# Fitting a minibinder to an Acb2/Tad1 hairpin domain

Let's begin with a phenylalanine. It sits on a helix of our target, an Acb2/Tad1 hairpin domain-containing protein, in a hydrophobic patch bordered by charged side chains. Facing it is a 69-residue minibinder, which uses its second and third helices to cover the site. All structures and binding effects here are model predictions, and experiments might show something different.

Here is the target: MAGELSETNREKNMSEAKPQDGTTVKGYRTLSPGDIERMNRLKGVSRHFCNLHDTEREHVNDELSATGNHSAEANEAARCLAIARTKMQEACMWACRAVARPDADC

And here is the starting binder: MSPRELFAGLPEENQEIFRFLMYAVSRAPSRYLKKFFLRAFMEWAEENVEDEDDRRKLKAMAQYYLERV

The two are predicted to dock like this:
Amino acid sequence: MAGELSETNREKNMSEAKPQDGTTVKGYRTLSPGDIERMNRLKGVSRHFCNLHDTEREHVNDELSATGNHSAEANEAARCLAIARTKMQEACMWACRAVARPDADC
Amino acid sequence: MSPRELFAGLPEENQEIFRFLMYAVSRAPSRYLKKFFLRAFMEWAEENVEDEDDRRKLKAMAQYYLERV
Repeated sequence: MAGELSETNREKNMSEAKPQDGTTVKGYRTLSPGDIERMNRLKGVSRHFCNLHDTEREHVNDELSATGNHSAEANEAARCLAIARTKMQEACMWACRAVARPDADC
Repeated sequence: MSPRELFAGLPEENQEIFRFLMYAVSRAPSRYLKKFFLRAFMEWAEENVEDEDDRRKLKAMAQYYLERV
């Protein structure tokens, strides 16, 4: 998506990035209700993944405890899951920035 | 029907969600995590996508990639 709209909408209002209504995203001046809905939906997907990740990580940890850390498969799963949450959160952050570019300062 | 044809038939908001999924899958460092994201997405779609046709398309697209990662 082109960044020309974000540059066109750069005004002093961006420097006043103060909280508005608890729906204000840090670093953004004001988002349309539609933009907020799209971002909340993306965040909802990310939250779902993180919840499933946390549940799966607990399951893997229980398996490792039960096997005395001898399951190579469970150890690899635990290693992968340790970074999964961060990867999903990073992806969501980029997706939300892509939504906000038309109507925000970036 | 191919994933591209299914994708084209989705409303933009569901296209956006699927692009987000595939970006996350592309950034996942392992086949295990790629599969985890795809399975979790299918669960999300079942619980959250109200339109039956859209839900079916999203799940089919995710299943396609789940079989191939």

Each round makes substitutions in the current lead, meaning the best design so far.

## The two contact helices

We first put arginine in place of Glu16, alanine in place of Phe20 and serine in place of Ala40. This variant's affinity is estimated to be far lower than the starting binder's. Originally, Glu16 pairs with target Arg38, Phe20 nestles among target residues including Leu42, Met88 and Ala91, and Ala40 meets our target phenylalanine, Phe49. The variant cannot be placed reliably, so charge repulsion and lost packing are only plausible causes.

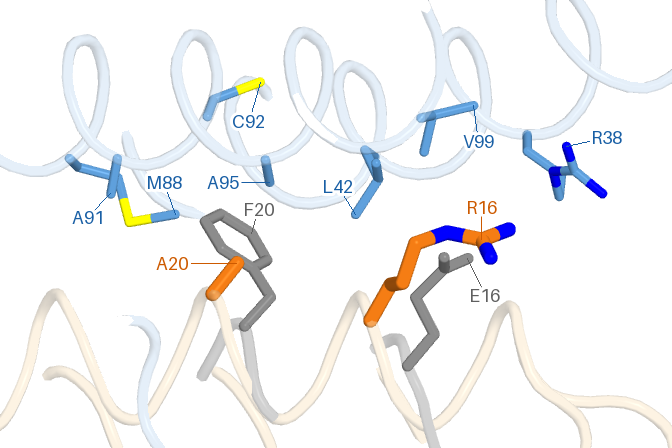
Alanine in place of Phe20 and arginine in place of Glu16, with old side chains gray, new ones orange, and target residues such as Arg38, Leu42 and Met88 blue. Dashes in these pictures mark polar contacts in a single prediction; a bond that most other predictions lack is treated as absent in the text.

Were the binder to take aspartate in place of Glu16 and serine in place of Glu43, the predicted result would be improved binding. Asp16 keeps the salt bridge to target Arg38, and binder Glu12 now joins in. Ser43 trades contact with target Leu52 for a hydrogen bond to target His48. Either change could help, and both carry forward.

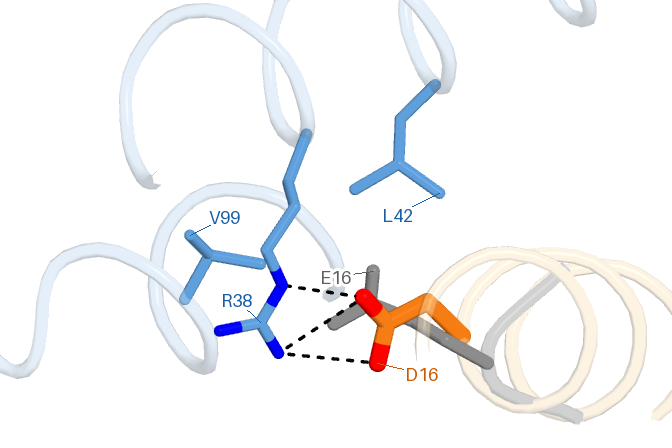
Aspartate in place of Glu16, near target Arg38 and Leu42.

With tyrosine in place of Phe37, the binder is predicted to fall far short of the current lead. This third-helix ring lies against target Phe49, Lys87 and Met88. The variant has no dependable structure, but an added hydroxyl may be costly to bury here.

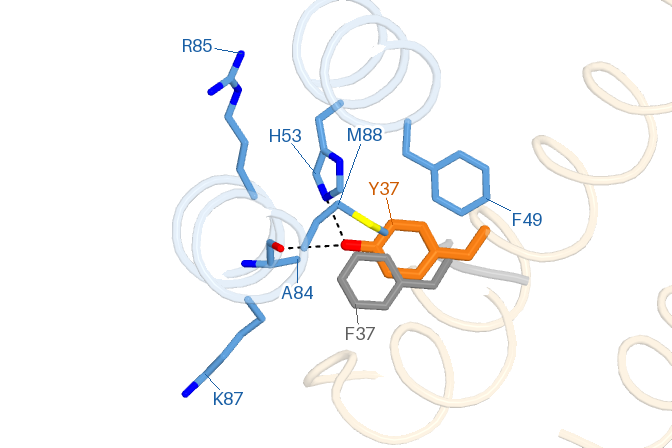
Tyrosine in place of Phe37, near target Phe49, Lys87 and Met88.

Alanine in place of Phe20, with leucine in place of Tyr23, leaves the modelled hold much looser. We remove the ring beside target Leu42 and Met88, along with the one against target Ala91 and Trp94. No clear binding arrangement emerges, and we cannot divide the blame.

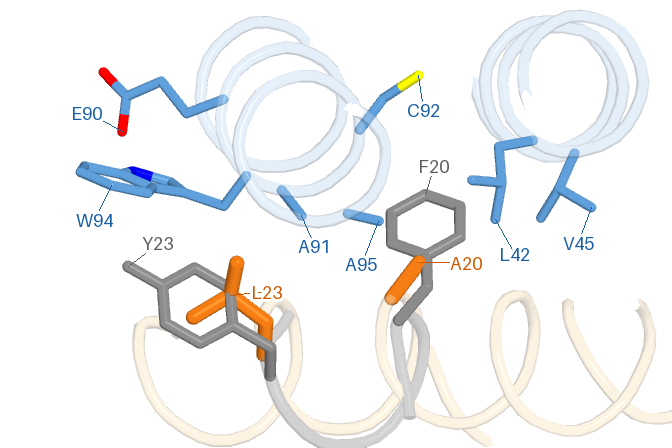
Alanine in place of Phe20 and leucine in place of Tyr23, near target Leu42, Ala91 and Trp94.

Next come methionine in place of Tyr32 and valine in place of Ser43. Estimated affinity is far below the current lead's. Tyr32 rests against target Ala77, Cys80 and Leu81 and hydrogen-bonds to target Glu56, while Ser43 bonds to target His48. Losing both hydroxyls could matter, though the new contacts are uncertain.

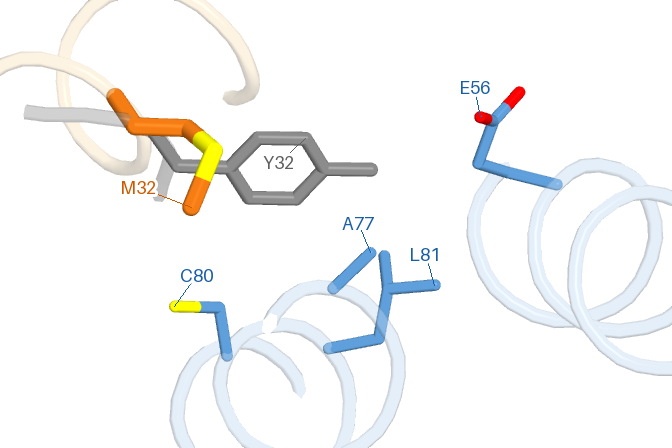
Methionine in place of Tyr32, near target Glu56, Ala77, Cys80 and Leu81.

## The central patch and its surroundings

Were we to put leucine in place of Ala24, binding would be expected to improve. From the second helix, alanine only grazes target Met88 and Ala91. Leucine settles against both and reaches target Phe49 and Lys87, apparently filling spare hydrophobic space. Binder Phe20 also gains target Phe49 while giving up Met88 and Ala95. We keep Leu24.

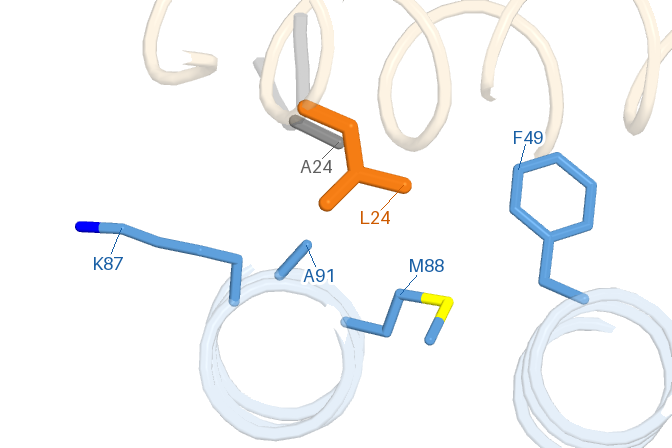
Leucine in place of Ala24, near target Phe49, Lys87, Met88 and Ala91.

With tyrosine in place of Phe20 and glutamate in place of Arg27, the binder is predicted to outperform the current lead. Tyr20 preserves the ring's contacts and adds a hydrogen bond to the backbone of target Met88. Arg27 holds a positive charge near target Lys87, whereas Glu27 forms a salt bridge with it. Both make chemical sense, and they go forward together.

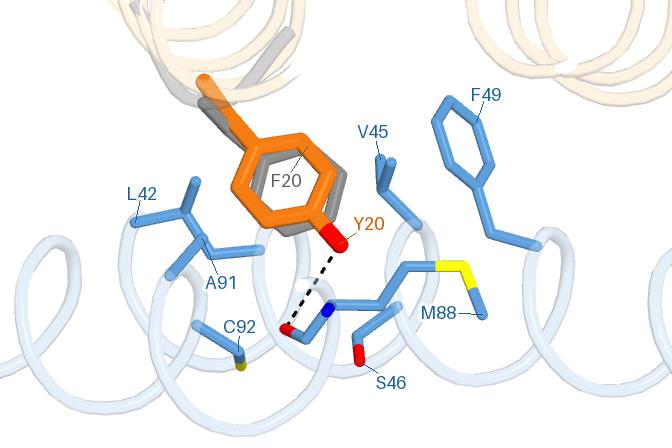
Tyrosine in place of Phe20, near target Ser46, Phe49 and Met88.

Glutamate in place of Asp53 leaves the computed hold about as it was. Neither side chain makes lasting contact with the target from the binder's fourth helix. Binder Arg19 comes near the similarly charged target Arg38, with no evident cost. We stay with Asp53.

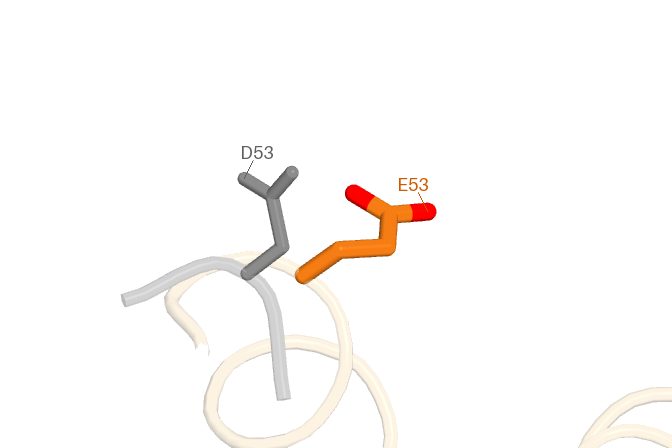
Glutamate in place of Asp53, with no target residue close enough to draw.

Now take leucine in place of Tyr32 and asparagine in place of Ser43. Affinity is estimated to be far lower than the current lead's. Asn43 still bonds to target His48 and also touches Leu52. Leu32, however, loses the bond to target Glu56 and only brushes Ala77 and Cys80. That points toward the missing tyrosine, without isolating it.

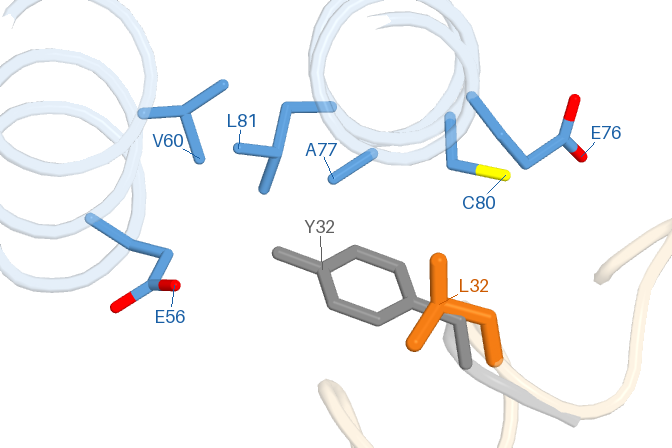
Leucine in place of Tyr32, near target Glu56, Ala77 and Cys80.

Were the binder to carry isoleucine in place of Tyr20, we would expect a large loss of binding. The variant has no trustworthy placement, but this substitution stands alone, so hydrophobicity by itself seems insufficient here. A short, branched side chain probably cannot fill the ring's space, and it has no hydroxyl for the backbone of target Met88.

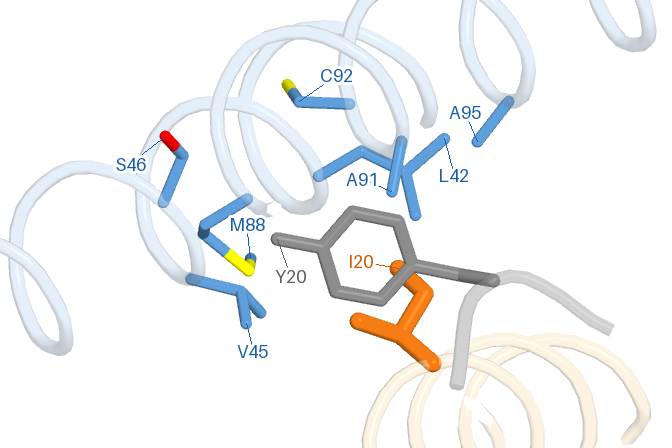
Isoleucine in place of Tyr20, near target Leu42, Ser46 and Met88.

## The polar rim and flanking contacts

With tryptophan in place of Asn14 and glutamate in place of Asp16, the binder is predicted to underperform the current lead by a wide margin. Asn14 hydrogen-bonds to target Arg41, and Asp16 pairs with target Arg38. The new contacts are unresolved, but Glu16 makes that same pairing in the starting binder, so the bulky tryptophan is the likelier cause.

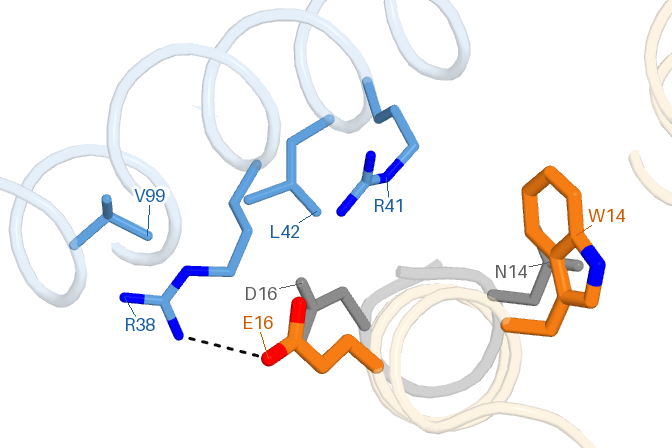
Tryptophan in place of Asn14 and glutamate in place of Asp16, near target Arg38 and Arg41.

Aspartate in place of Glu47 leaves the predicted grip essentially unchanged. Both acids lean against target His48, suggesting some freedom in length here. The current lead keeps Glu47.

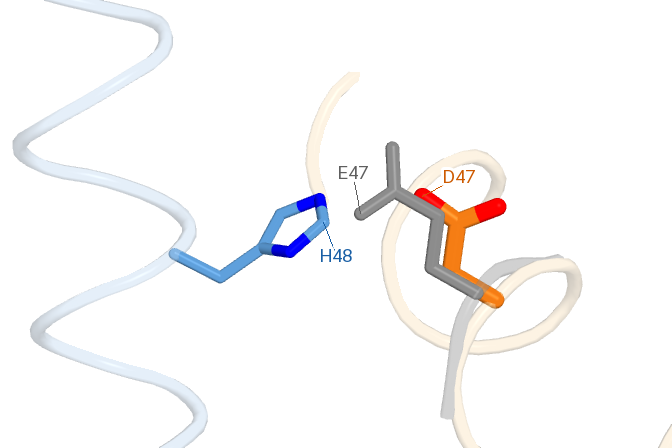
Aspartate in place of Glu47, beside target His48.

This round brings methionine in place of Ile17 and tryptophan in place of both Phe36 and Ser43. Estimated affinity drops far below the current lead's. Ile17 touches target Arg41, Leu42 and Val45; Phe36 lies along target Leu52, His53 and Glu56; and Ser43 bonds to target His48. Crowding or the loss of that bond could be responsible, but we have no reliable complex to inspect.

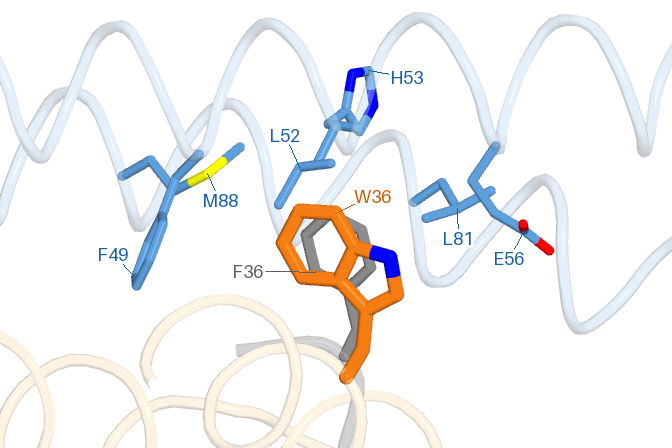
Tryptophan in place of Phe36, near target Leu52, His53 and Glu56.

Were we to use aspartate in place of Glu12, threonine in place of Ser30 and glutamine in place of Leu33, predicted binding would fall sharply. In the current lead, Glu12 pairs with target Arg38, loop residue Ser30 skims target Cys80, and Leu33 covers target Ala84. A polar amide may suit that last spot poorly, although the variant's placement is uncertain.

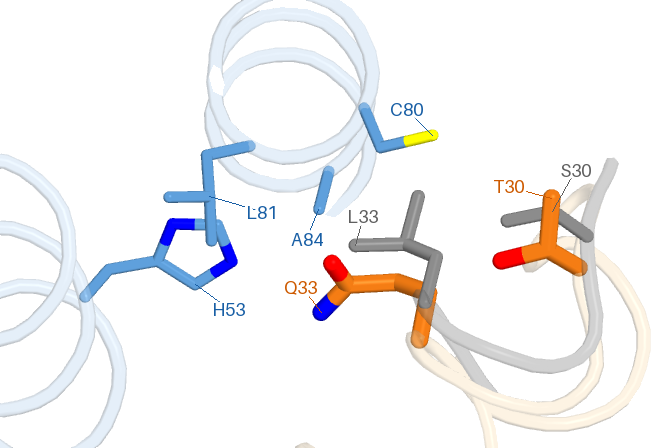
Glutamine in place of Leu33 and threonine in place of Ser30, near target Cys80, Leu81 and Ala84.

With glutamate in place of Ser43, the binder is computed to trail the current lead badly. Restoring the original residue exchanges the hydrogen bond to target His48 for contact with Leu52. Binder Trp44 also loses its contact with target Arg41 and its backbone hydrogen bond with His48, while binder Ile17 parts from target Leu42. This isolates the value of serine, which may help its neighbours sit closely.

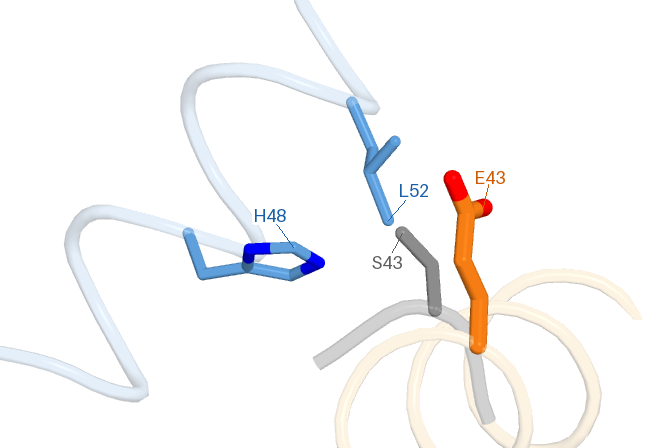
Glutamate in place of Ser43, near target His48 and Leu52.

Isoleucine in place of Glu12, with lysine in place of Arg39, leaves the modelled hold much the same. Ile12 still touches target Arg38 without the salt bridge, and neither residue at binder position 39 steadily engages the target. That bridge seems dispensable, perhaps because binder Asp16 supplies another. Neither substitution is kept.

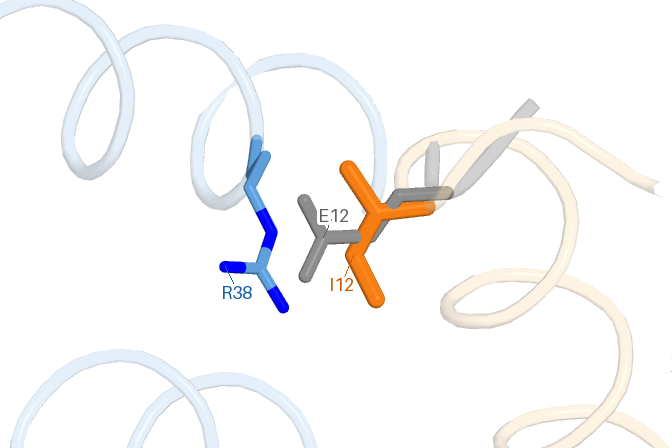
Isoleucine in place of Glu12, beside target Arg38.

Now consider serine in place of Ile17, arginine in place of Tyr23 and isoleucine in place of Leu33. Affinity is estimated to be higher than the current lead's. Ile33 reaches target Cys80 and Leu81 as well as Ala84, Arg23 meets target Trp94 as well as Ala91, and binder Tyr20 gains a hydrogen bond to target Ser46. Contact with target Cys80 also passes from binder Tyr32 to Pro29. Against that, Ser17 scarcely reaches isoleucine's former partners, and binder Glu27 now rests against target Lys87 without a salt bridge. The gains apparently outweigh the losses, and all three substitutions stay.

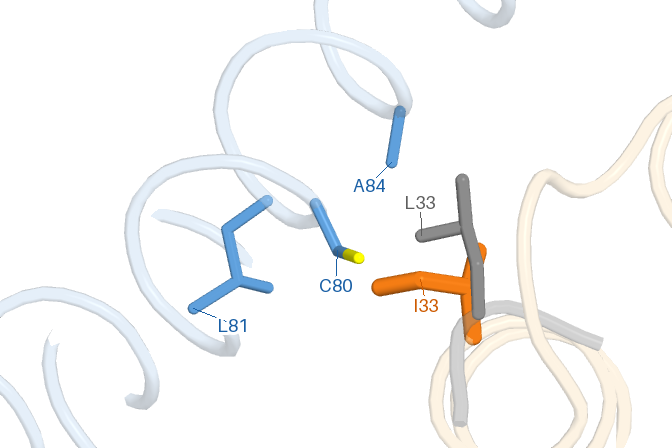
Isoleucine in place of Leu33, near target Cys80, Leu81 and Ala84.

## The whole interface

That gives us the best design overall, predicted to bind far better than the start. It carries Asp16, Ser17, Tyr20, Arg23, Leu24, Glu27, Ile33 and Ser43.

Here is its sequence: MSPRELFAGLPEENQDSFRYLMRLVSEAPSRYIKKFFLRAFMSWAEENVEDEDDRRKLKAMAQYYLERV

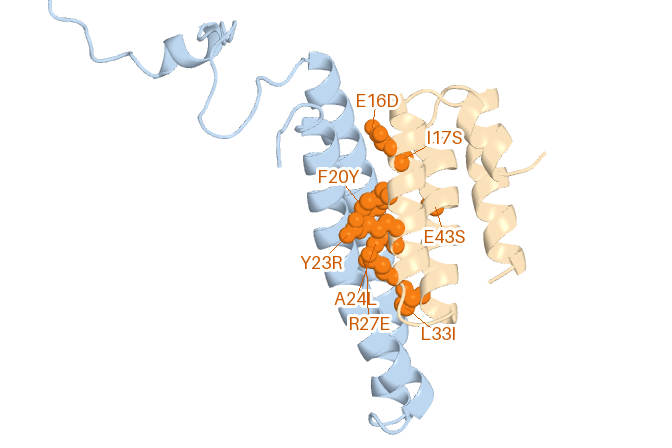
The final complex, with the target pale blue, the binder pale orange, and side chains that differ from the start as orange spheres.

So what does this target want? The predictions favor hydrophobic cover around its Phe49, Met88 and Ala91. On the binder, that means an aromatic ring at position 20, where tyrosine finds hydrogen-bond partners, leucine at 24 and phenylalanine at 37. Binder Leu21, Phe36, Ala40, Phe41 and Trp44 extend this surface, though none is tested alone.

Toward the edges, the predictions favor serine at binder position 43, facing target His48. With less certainty, because the substitutions come in groups, they favor Tyr32 facing target Glu56, a hydrophobic residue at 33, Asn14 beside target Arg41, and acids at 16 and 27 near target Arg38 and Lys87.

They argue most clearly against removing the ring at binder position 20, adding a hydroxyl at 37 or restoring glutamate at 43. Notice that the same phenylalanine-to-tyrosine change fares very differently at 20 and 37. The likely lesson is to bring a polar group into this hydrophobic patch only where the target offers it a partner.